Scientist: How does a nanobody grip a mostly helical surface where aromatic side chains lie between arginines and acidic residues? That is the problem posed by this site on the bacterial plasmid maintenance system killer protein.

The target sequence is: MKIRNVIHKGLRRFIEEDDASGLQSAFVPKLRRIISFLQDMEQEEELRTVPSWKAHQLTGDRKGTWSLFVTKNWRLTFRIDRTEIEIIDLDYEDYH

The starting nanobody is: EVQLVESGGGVVQPGGSLRLSCAASGFTVSEVFMSWVRQAPGKGPEWVSWIFREGKHIFYADSVKGRFTISRDNSKNTLYLQMNSLRPEDTALYYCATDGDDEEDIWSSSQGTLVTVSS

Folding the sequences together gives this model.
């Protein structure tokens, strides 16, 4: 799927310029694998095919947002525009 | 018990070819993400190729794109890496891996297979 926009500045630089300086180096390989998959996937159900990502949709105020596990403290979150078949608001979030 | 056993490494001249194998047991390779990782002496690990469930999504690092081909044989539960046009900078310990729990690939604890490219 096309990635329409990226919220996290370090992640945006990584995706657009292949510049990982805004990301923690230990997690760059996993982020590259996830981003490569997101760019190549055709259907959102494919997100559940990698158990370690613990893919699920959020509830409440963020209903319809996907969350992927990167580390115990970091998640990738995004929404999917089902009309254009695009990823929107891709973000790399710190959670406790 | 989950095991990954790599084979097919060796010494080759620049421009040569090798085919690496990764025999898996305790799980099915077609049901998980699988990758080839290499580590050169004194360097950190580099993910060179990965293949997702059902073989639909296949990726290569830019350093190996066009020279290496990842594949698998589900009937043999085995992952492969065909390496062509080998260069001295491809010298490394090669091992296969799958996603582990949390942020680590817990199934990558195999011995690996050594590839040495030198004249």
């Amino acid at each position: 799927m096309k990635i329409r926009n990226v919220i996290h500045k370090g992640l945006r630089r990584f995706i657009e310029e292949d510049d990982a300086s805004g990301l923690q180096s230990a997690f760059v390989p996993k982020l590259r694998r996830i981003i490569s998959f997101l760019q190549d996937m055709e259907q959102e159900e494919e997100l559940r095919t990698v158990p370690s990502w613990k893919a699920h949709q959020l509830t409440g105020d963020r209903k319809g947002t996907w969350s992927l596990f990167v580390t115990k403290n970091w998640r990738l979150t995004f929404r999917i525009d089902r009309t254009e078949i695009e990823i929107i608001d891709l973000d790399y979030e710190d959670y406790h | 018990e989950v095991q990954l056993v790599e084979s097919g490494g060796g010494v080759v001249q620049p421009g040569g070819s090798l085919r690496l194998s990764c025999a898996a047991s305790g799980f099915t390779v077609s049901e998980v993400f699988m990758s080839w990782v290499r580590q050169a002496p004194g360097k950190g690990p580099e993910w060179v190729s990965w293949i997702f469930r059902e073989g639909k999504h296949i990726f290569y690092a830019d350093s190996v794109k066009g020279r290496f081909t990842i594949s698998r044989d589900n009937s043999k539960n085995t992952l492969y890496l065909q390496m062509n046009s080998l260069r001295p900078e491809d010298t490394a310990l090669y091992y296969c891996a799958t996603d582990g729990d949390d942020e680590e690939d817990i199934w990558s604890s195999s011995q690996g297979t050594l590839v040495t490219v030198s004249s």

Colleague: It has to cover nonpolar surface while accommodating the charges nearby. All structures and outcomes here come from computation, not experiment. Numbering runs sequentially along each chain, without an antibody scheme.

Initially, the nanobody's F52, H57 and F59 surround target F37, while its F33, W47 and W50 lie against target R33. Each mutant is built on and compared with the best design so far, the incumbent. Residues are the nanobody's unless marked as the target's.

Scientist: Is F33N with F59L a stronger binder, a weaker one, or no change?

Colleague: A weaker one, by prediction. F33 rests on target R33, and F59 covers target S36, F37 and D40. The mutant has no reliable pose, so its contacts are unknown. Removing aromatic surface plausibly costs packing, but either substitution could be responsible.

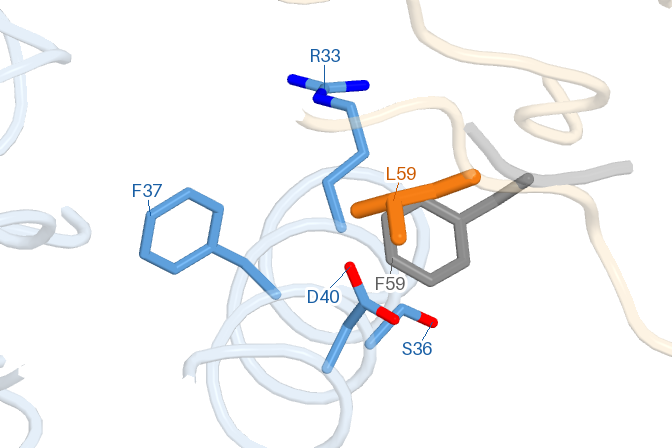
F59L beside target R33, S36, F37 and D40, with the old side chain gray, the new one orange and target residues blue. Throughout, dashed lines are the polar contacts of just the one model drawn; the discussion ignores those that don't recur across predictions.

Scientist: Suppose I claim E54N with D102G binds better than the incumbent. Do you agree?

Colleague: I disagree; predicted binding is about equal. Neither residue at 54 keeps a steady contact. Position 102, in CDR3, only grazes the target, around K30 and F69, before and after.

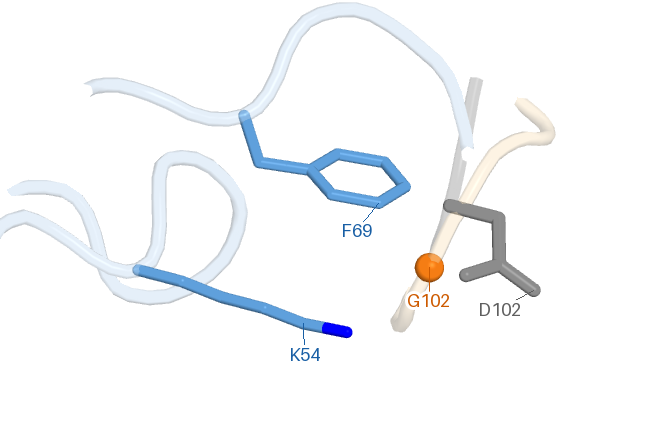
D102G near target K54 and F69.

Scientist: What is the verdict on T28N with V29I?

Colleague: Neutral, as modelled. These CDR1 positions make no lasting target contact in either form, which probably explains the indifference. The starting design stays.

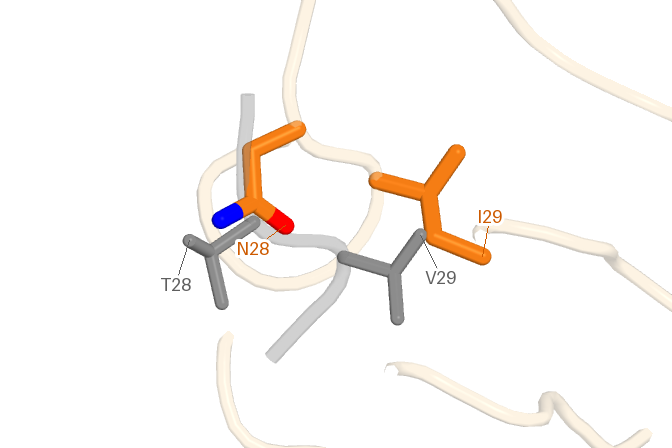
T28N and V29I, with no target residue close enough to draw.

Scientist: What does R53H with D102G do to affinity?

Colleague: It raises predicted affinity, and this mutant becomes the incumbent. R53, in CDR2, leans on target T49. Histidine keeps that packing and adds a hydrogen bond to the threonine's backbone. Meanwhile, the backbone of G102 hydrogen-bonds to target K30, which the aspartate only brushed. D102G makes no difference alongside E54N, so I suspect the histidine matters, though the pair may act together.

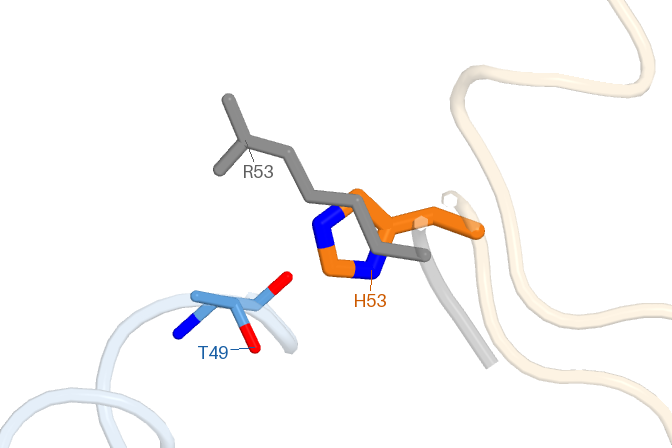
R53H beside target T49.

Scientist: Would a mutant with F33Q and F52L lose grip?

Colleague: Yes, its grip is expected to loosen. In the incumbent, F33 touches target R33, and F52 sits against target F37, V50 and W53. The mutant cannot be placed with confidence. Leucine may cover that hydrophobic patch less well than a ring, but this pair alone cannot assign blame.

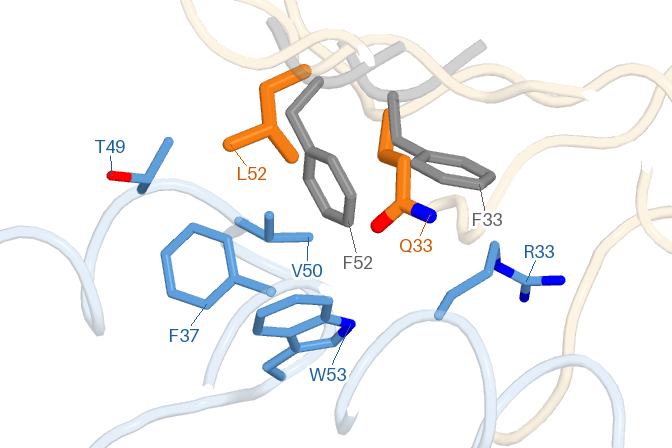
F52L and F33Q with target R33, F37, V50 and W53.

Scientist: Does H57I with F59L favour or disfavour binding?

Colleague: It strongly disfavours predicted binding. H57 fits against target F37, D40 and M41 while hydrogen-bonding to target D40 and E46. An isoleucine side chain cannot make those bonds, and F59L removes a neighbouring ring from target F37. No dependable pose emerges, so that explanation is an inference.

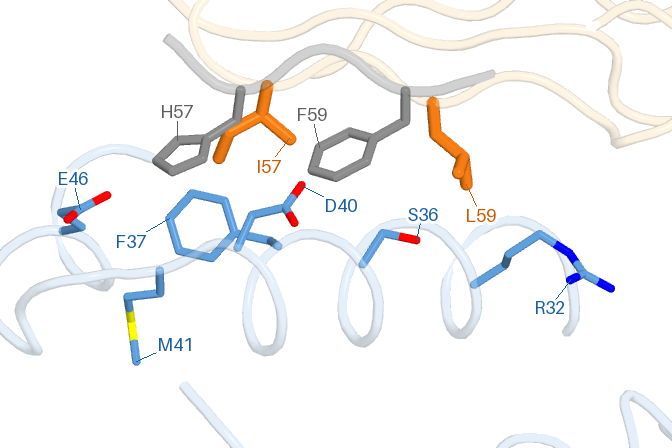
H57I and F59L with target S36, F37, D40, M41 and E46.

Scientist: Where does G100R with E103D belong: stronger, weaker or unchanged?

Colleague: Unchanged, in the prediction. G100 skims target S52, and arginine finds no steady partner. Shortening the acid at 103 exchanges packing on target T71 for a salt bridge to target K54 and contact with target F69. A new salt bridge need not bring a net gain, and neither substitution is kept.

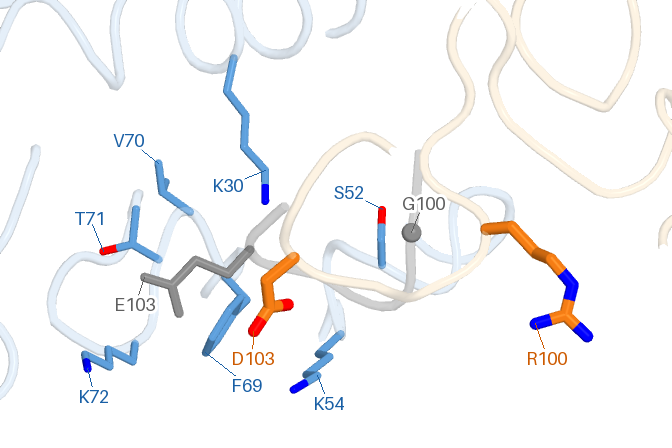
E103D and G100R near target S52, K54, F69 and T71.

Scientist: Agree or disagree: G100L with D101S binds better than the incumbent?

Colleague: Disagree; computed binding is much the same. Light touches on target S52 and K54 disappear, as does the packing of E103 on target T71. This stretch of CDR3 appears to bear little load. The incumbent stands.

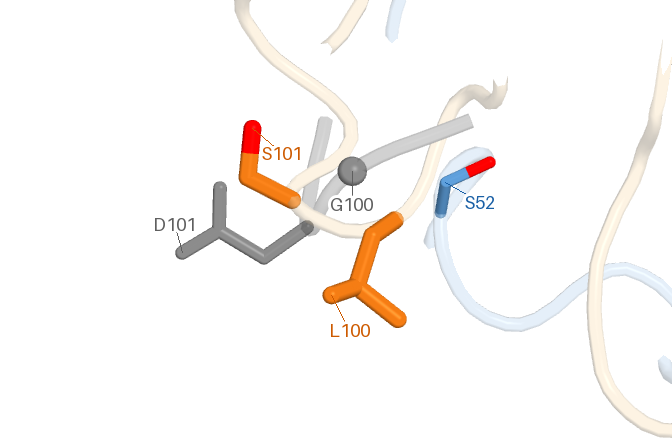
D101S and G100L near target S52.

Scientist: Your verdict on T28N with F33Q?

Colleague: Highly beneficial, by prediction, and both carry forward. Position 28 stays out of contact. At 33, a ring lying against target R33 gives way to an amide that hydrogen-bonds to it. Glutamine's carbonyl is a natural acceptor for arginine, so F33Q is the likelier cause, although it is not isolated. That also casts suspicion on F52L in the earlier pairing with F33Q.

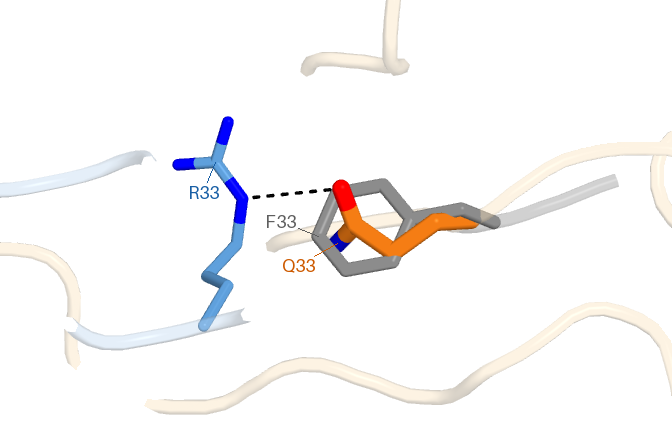
F33Q beside target R33.

Scientist: How does F52L with D99V affect affinity?

Colleague: It sharply lowers modelled affinity. Leucine still reaches target F37 and V50 but misses target W53. Valine gives up the hydrogen bond from D99 to target S52 and settles against target R33. The pose shifts: E54 now meets target T49, but Q33 loses its bond to target R33, W50 leaves target R32, and H53 leaves target V50. The damage seems to spread beyond the substituted positions.

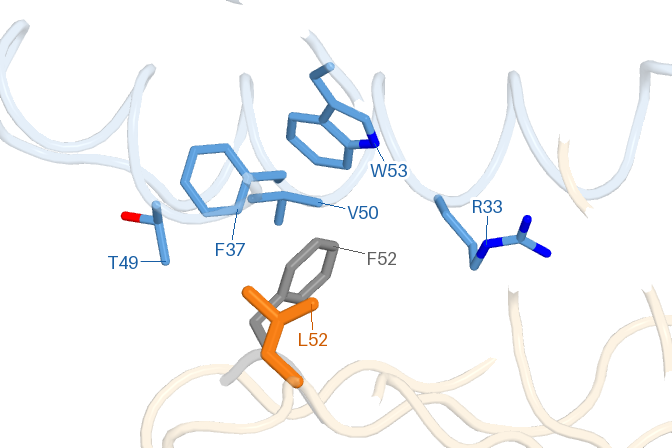
F52L with target F37, V50 and W53.

Scientist: Would F52L with K56P loosen the hold on the target?

Colleague: Yes, the predicted hold is far looser, and no convincing pose is found. Besides shrinking the side chain on the hydrophobic patch, this mutant removes the salt bridges from K56 to target E42 and E46. Proline carries no charge and could also distort CDR2.

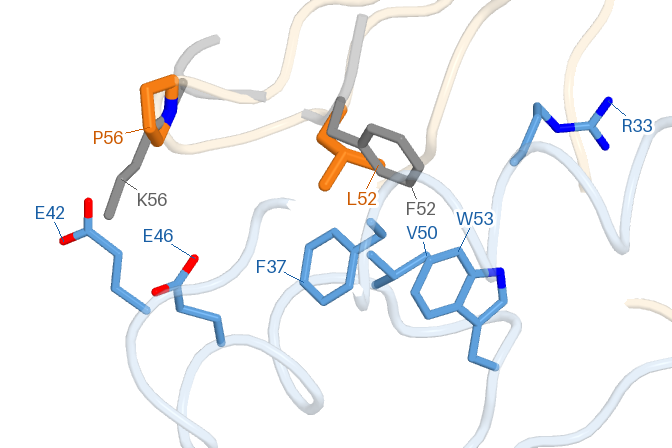
F52L and K56P with target F37, E42, E46, V50 and W53.

Scientist: Does Q33F with E54N help or hinder binding?

Colleague: It greatly hinders computed binding. The hydrogen bond to target R33 goes, and the restored phenylalanine makes no stable contact. E54N removes a negative charge near target E46 and leaves a glancing touch on target T49. Elsewhere, K56 gains packing on target E46, while H57 loses target M41. Since E54N belongs to an earlier neutral pair, losing glutamine is the more probable cause.

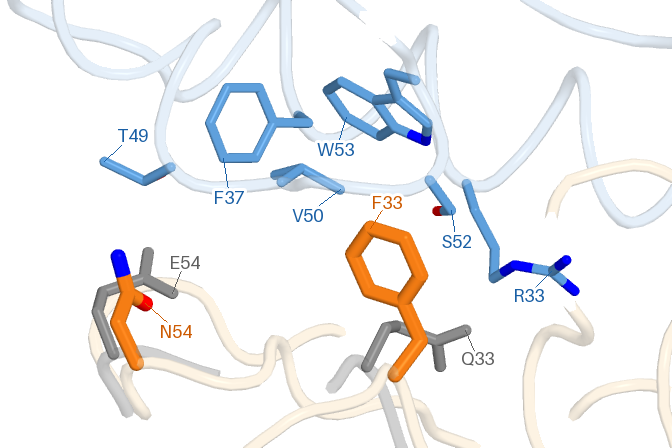
Q33F and E54N with target R33, F37 and T49.

Scientist: Sort Q33W with E103S: stronger, weaker or the same?

Colleague: Much weaker, as modelled. Tryptophan lies against target R33 without glutamine's hydrogen bond. In this incumbent, E103 contacts target T71 and K72 and bonds to the latter's backbone, whereas serine merely brushes target K30. Either loss could matter, but added bulk apparently does not make up for them.

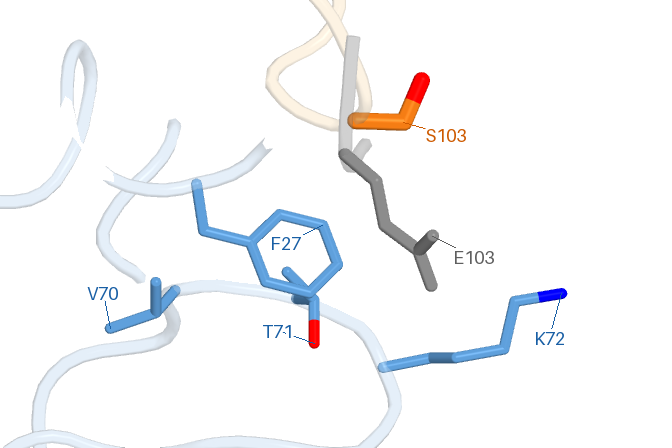
E103S near target V70, T71 and K72.

Scientist: Take the claim that H57M with E103T outbinds the incumbent. Agree or disagree?

Colleague: Disagree; it is predicted to bind far worse, with no trustworthy placement. Methionine could offer packing but cannot reproduce histidine's hydrogen bonds to target D40 and E46. Threonine may also be too short to reach target K72 as glutamate does.

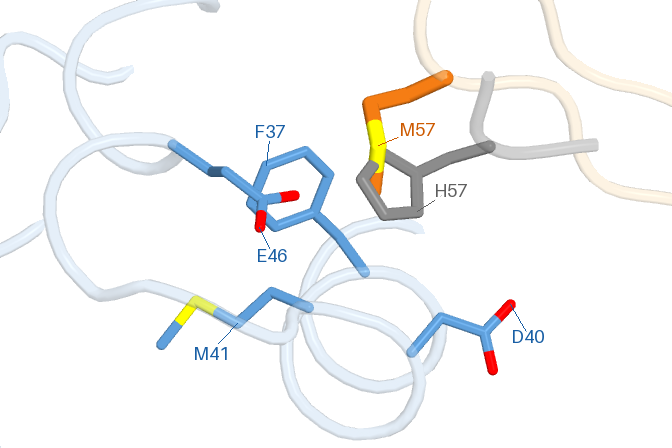
H57M with target F37, D40, M41 and E46.

Scientist: And the verdict on F52W with D105N?

Colleague: Strongly detrimental, in the prediction. Tryptophan touches target F37, V50 and W53, just as phenylalanine does. Asparagine loses the salt bridge from D105 to target R33 and finds no replacement. The lost charge pair is the visible change, though the larger ring might also fit less comfortably.

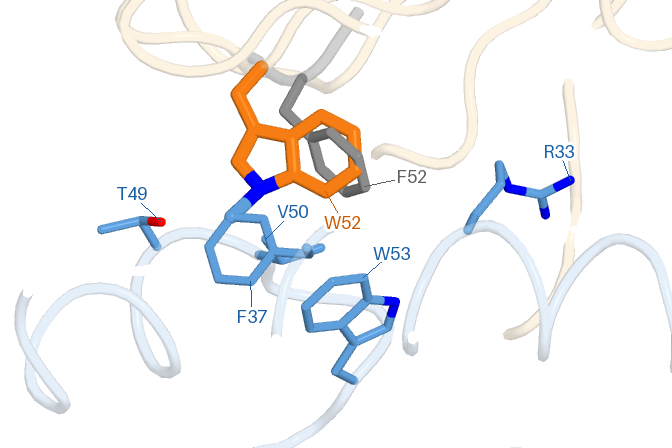
F52W with target F37, V50 and W53.

Scientist: What happens to affinity with E54G and I106Y?

Colleague: Predicted affinity rises, making this the incumbent. E54 holds a negative charge close to target E46, and glycine removes it without making a contact. Neither residue at 106 steadily touches the target. Relief of repulsion is plausible, but E54N also removes the charge and neither of its mutants improves. Glycine's flexibility or an indirect effect of tyrosine may contribute; the contacts do not settle it.

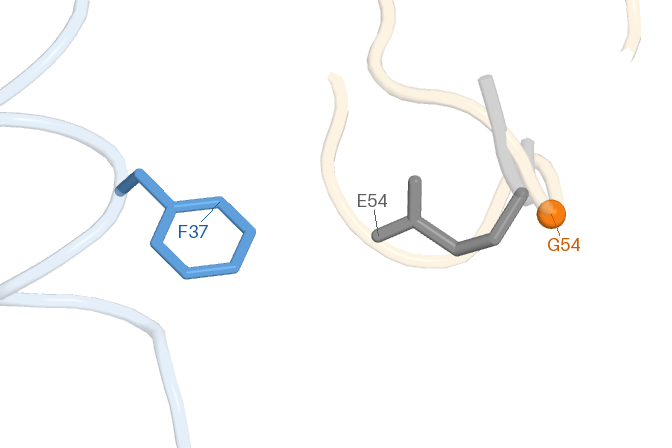
E54G with target F37.

Scientist: Would S35K with H57W lose grip?

Colleague: Yes, the expected grip loosens greatly, and the pose is uncertain. S35 lies just within reach of target R33, so lysine could bring like charges together. Tryptophan may be too large for the place where H57 bonds to target D40 and E46.

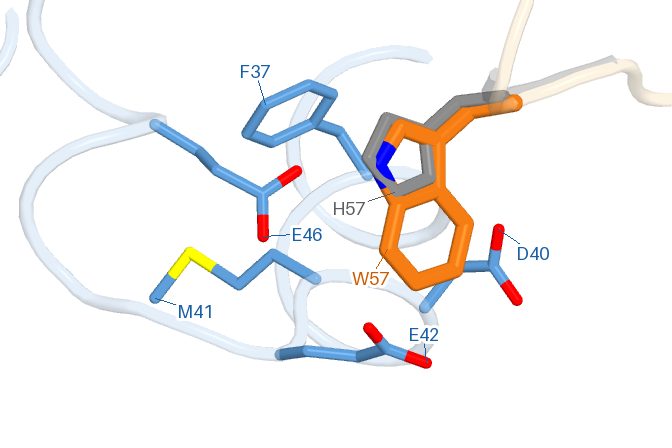
H57W, laid onto the incumbent's pose, with target F37, D40, M41, E42 and E46.

Scientist: Which design is best overall?

Colleague: The one carrying T28N, F33Q, R53H, E54G, D102G and I106Y. It is predicted to bind far better than the start, with moderate confidence in its interface.

Its sequence is: EVQLVESGGGVVQPGGSLRLSCAASGFNVSEVQMSWVRQAPGKGPEWVSWIFHGGKHIFYADSVKGRFTISRDNSKNTLYLQMNSLRPEDTALYYCATDGDGEEDYWSSSQGTLVTVSS

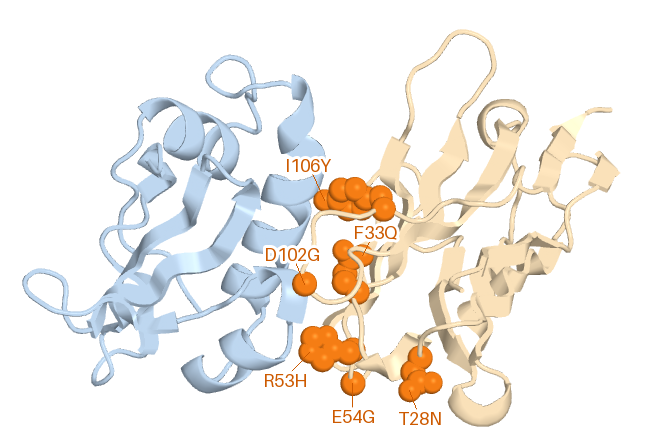
The whole final complex, with the target pale blue, the nanobody pale orange and side chains that differ from the start as orange spheres.

Scientist: So what does this target want from a binder?

Colleague: The predictions favour an aromatic core with well-placed polar partners. F52 covers target F37, V50 and W53, and F59 covers target S36, F37 and D40. W47 and W50 lie against target R33, with W50 also hydrogen-bonding to target S36, though neither tryptophan is varied.

On the acidic side, they favour histidine at 57, which both packs and bonds to target D40 and E46, and lysine at 56 to pair with target E42 and E46. Target R33 appears best served by glutamine at 33. Histidine at 53 rests on target T49, and aspartate at 99 bonds to target S52. Aspartate at 105 may be worth keeping, although its salt bridge is not among the final design's contacts.

They argue against leucine at 52 or 59, aromatic rings at 33, replacing H57, and probably placing like charges near target R33 or E46. Positions 28, 29, 100 and 101 look tolerant. Because the substitutions come in pairs, each single-position preference remains an inference.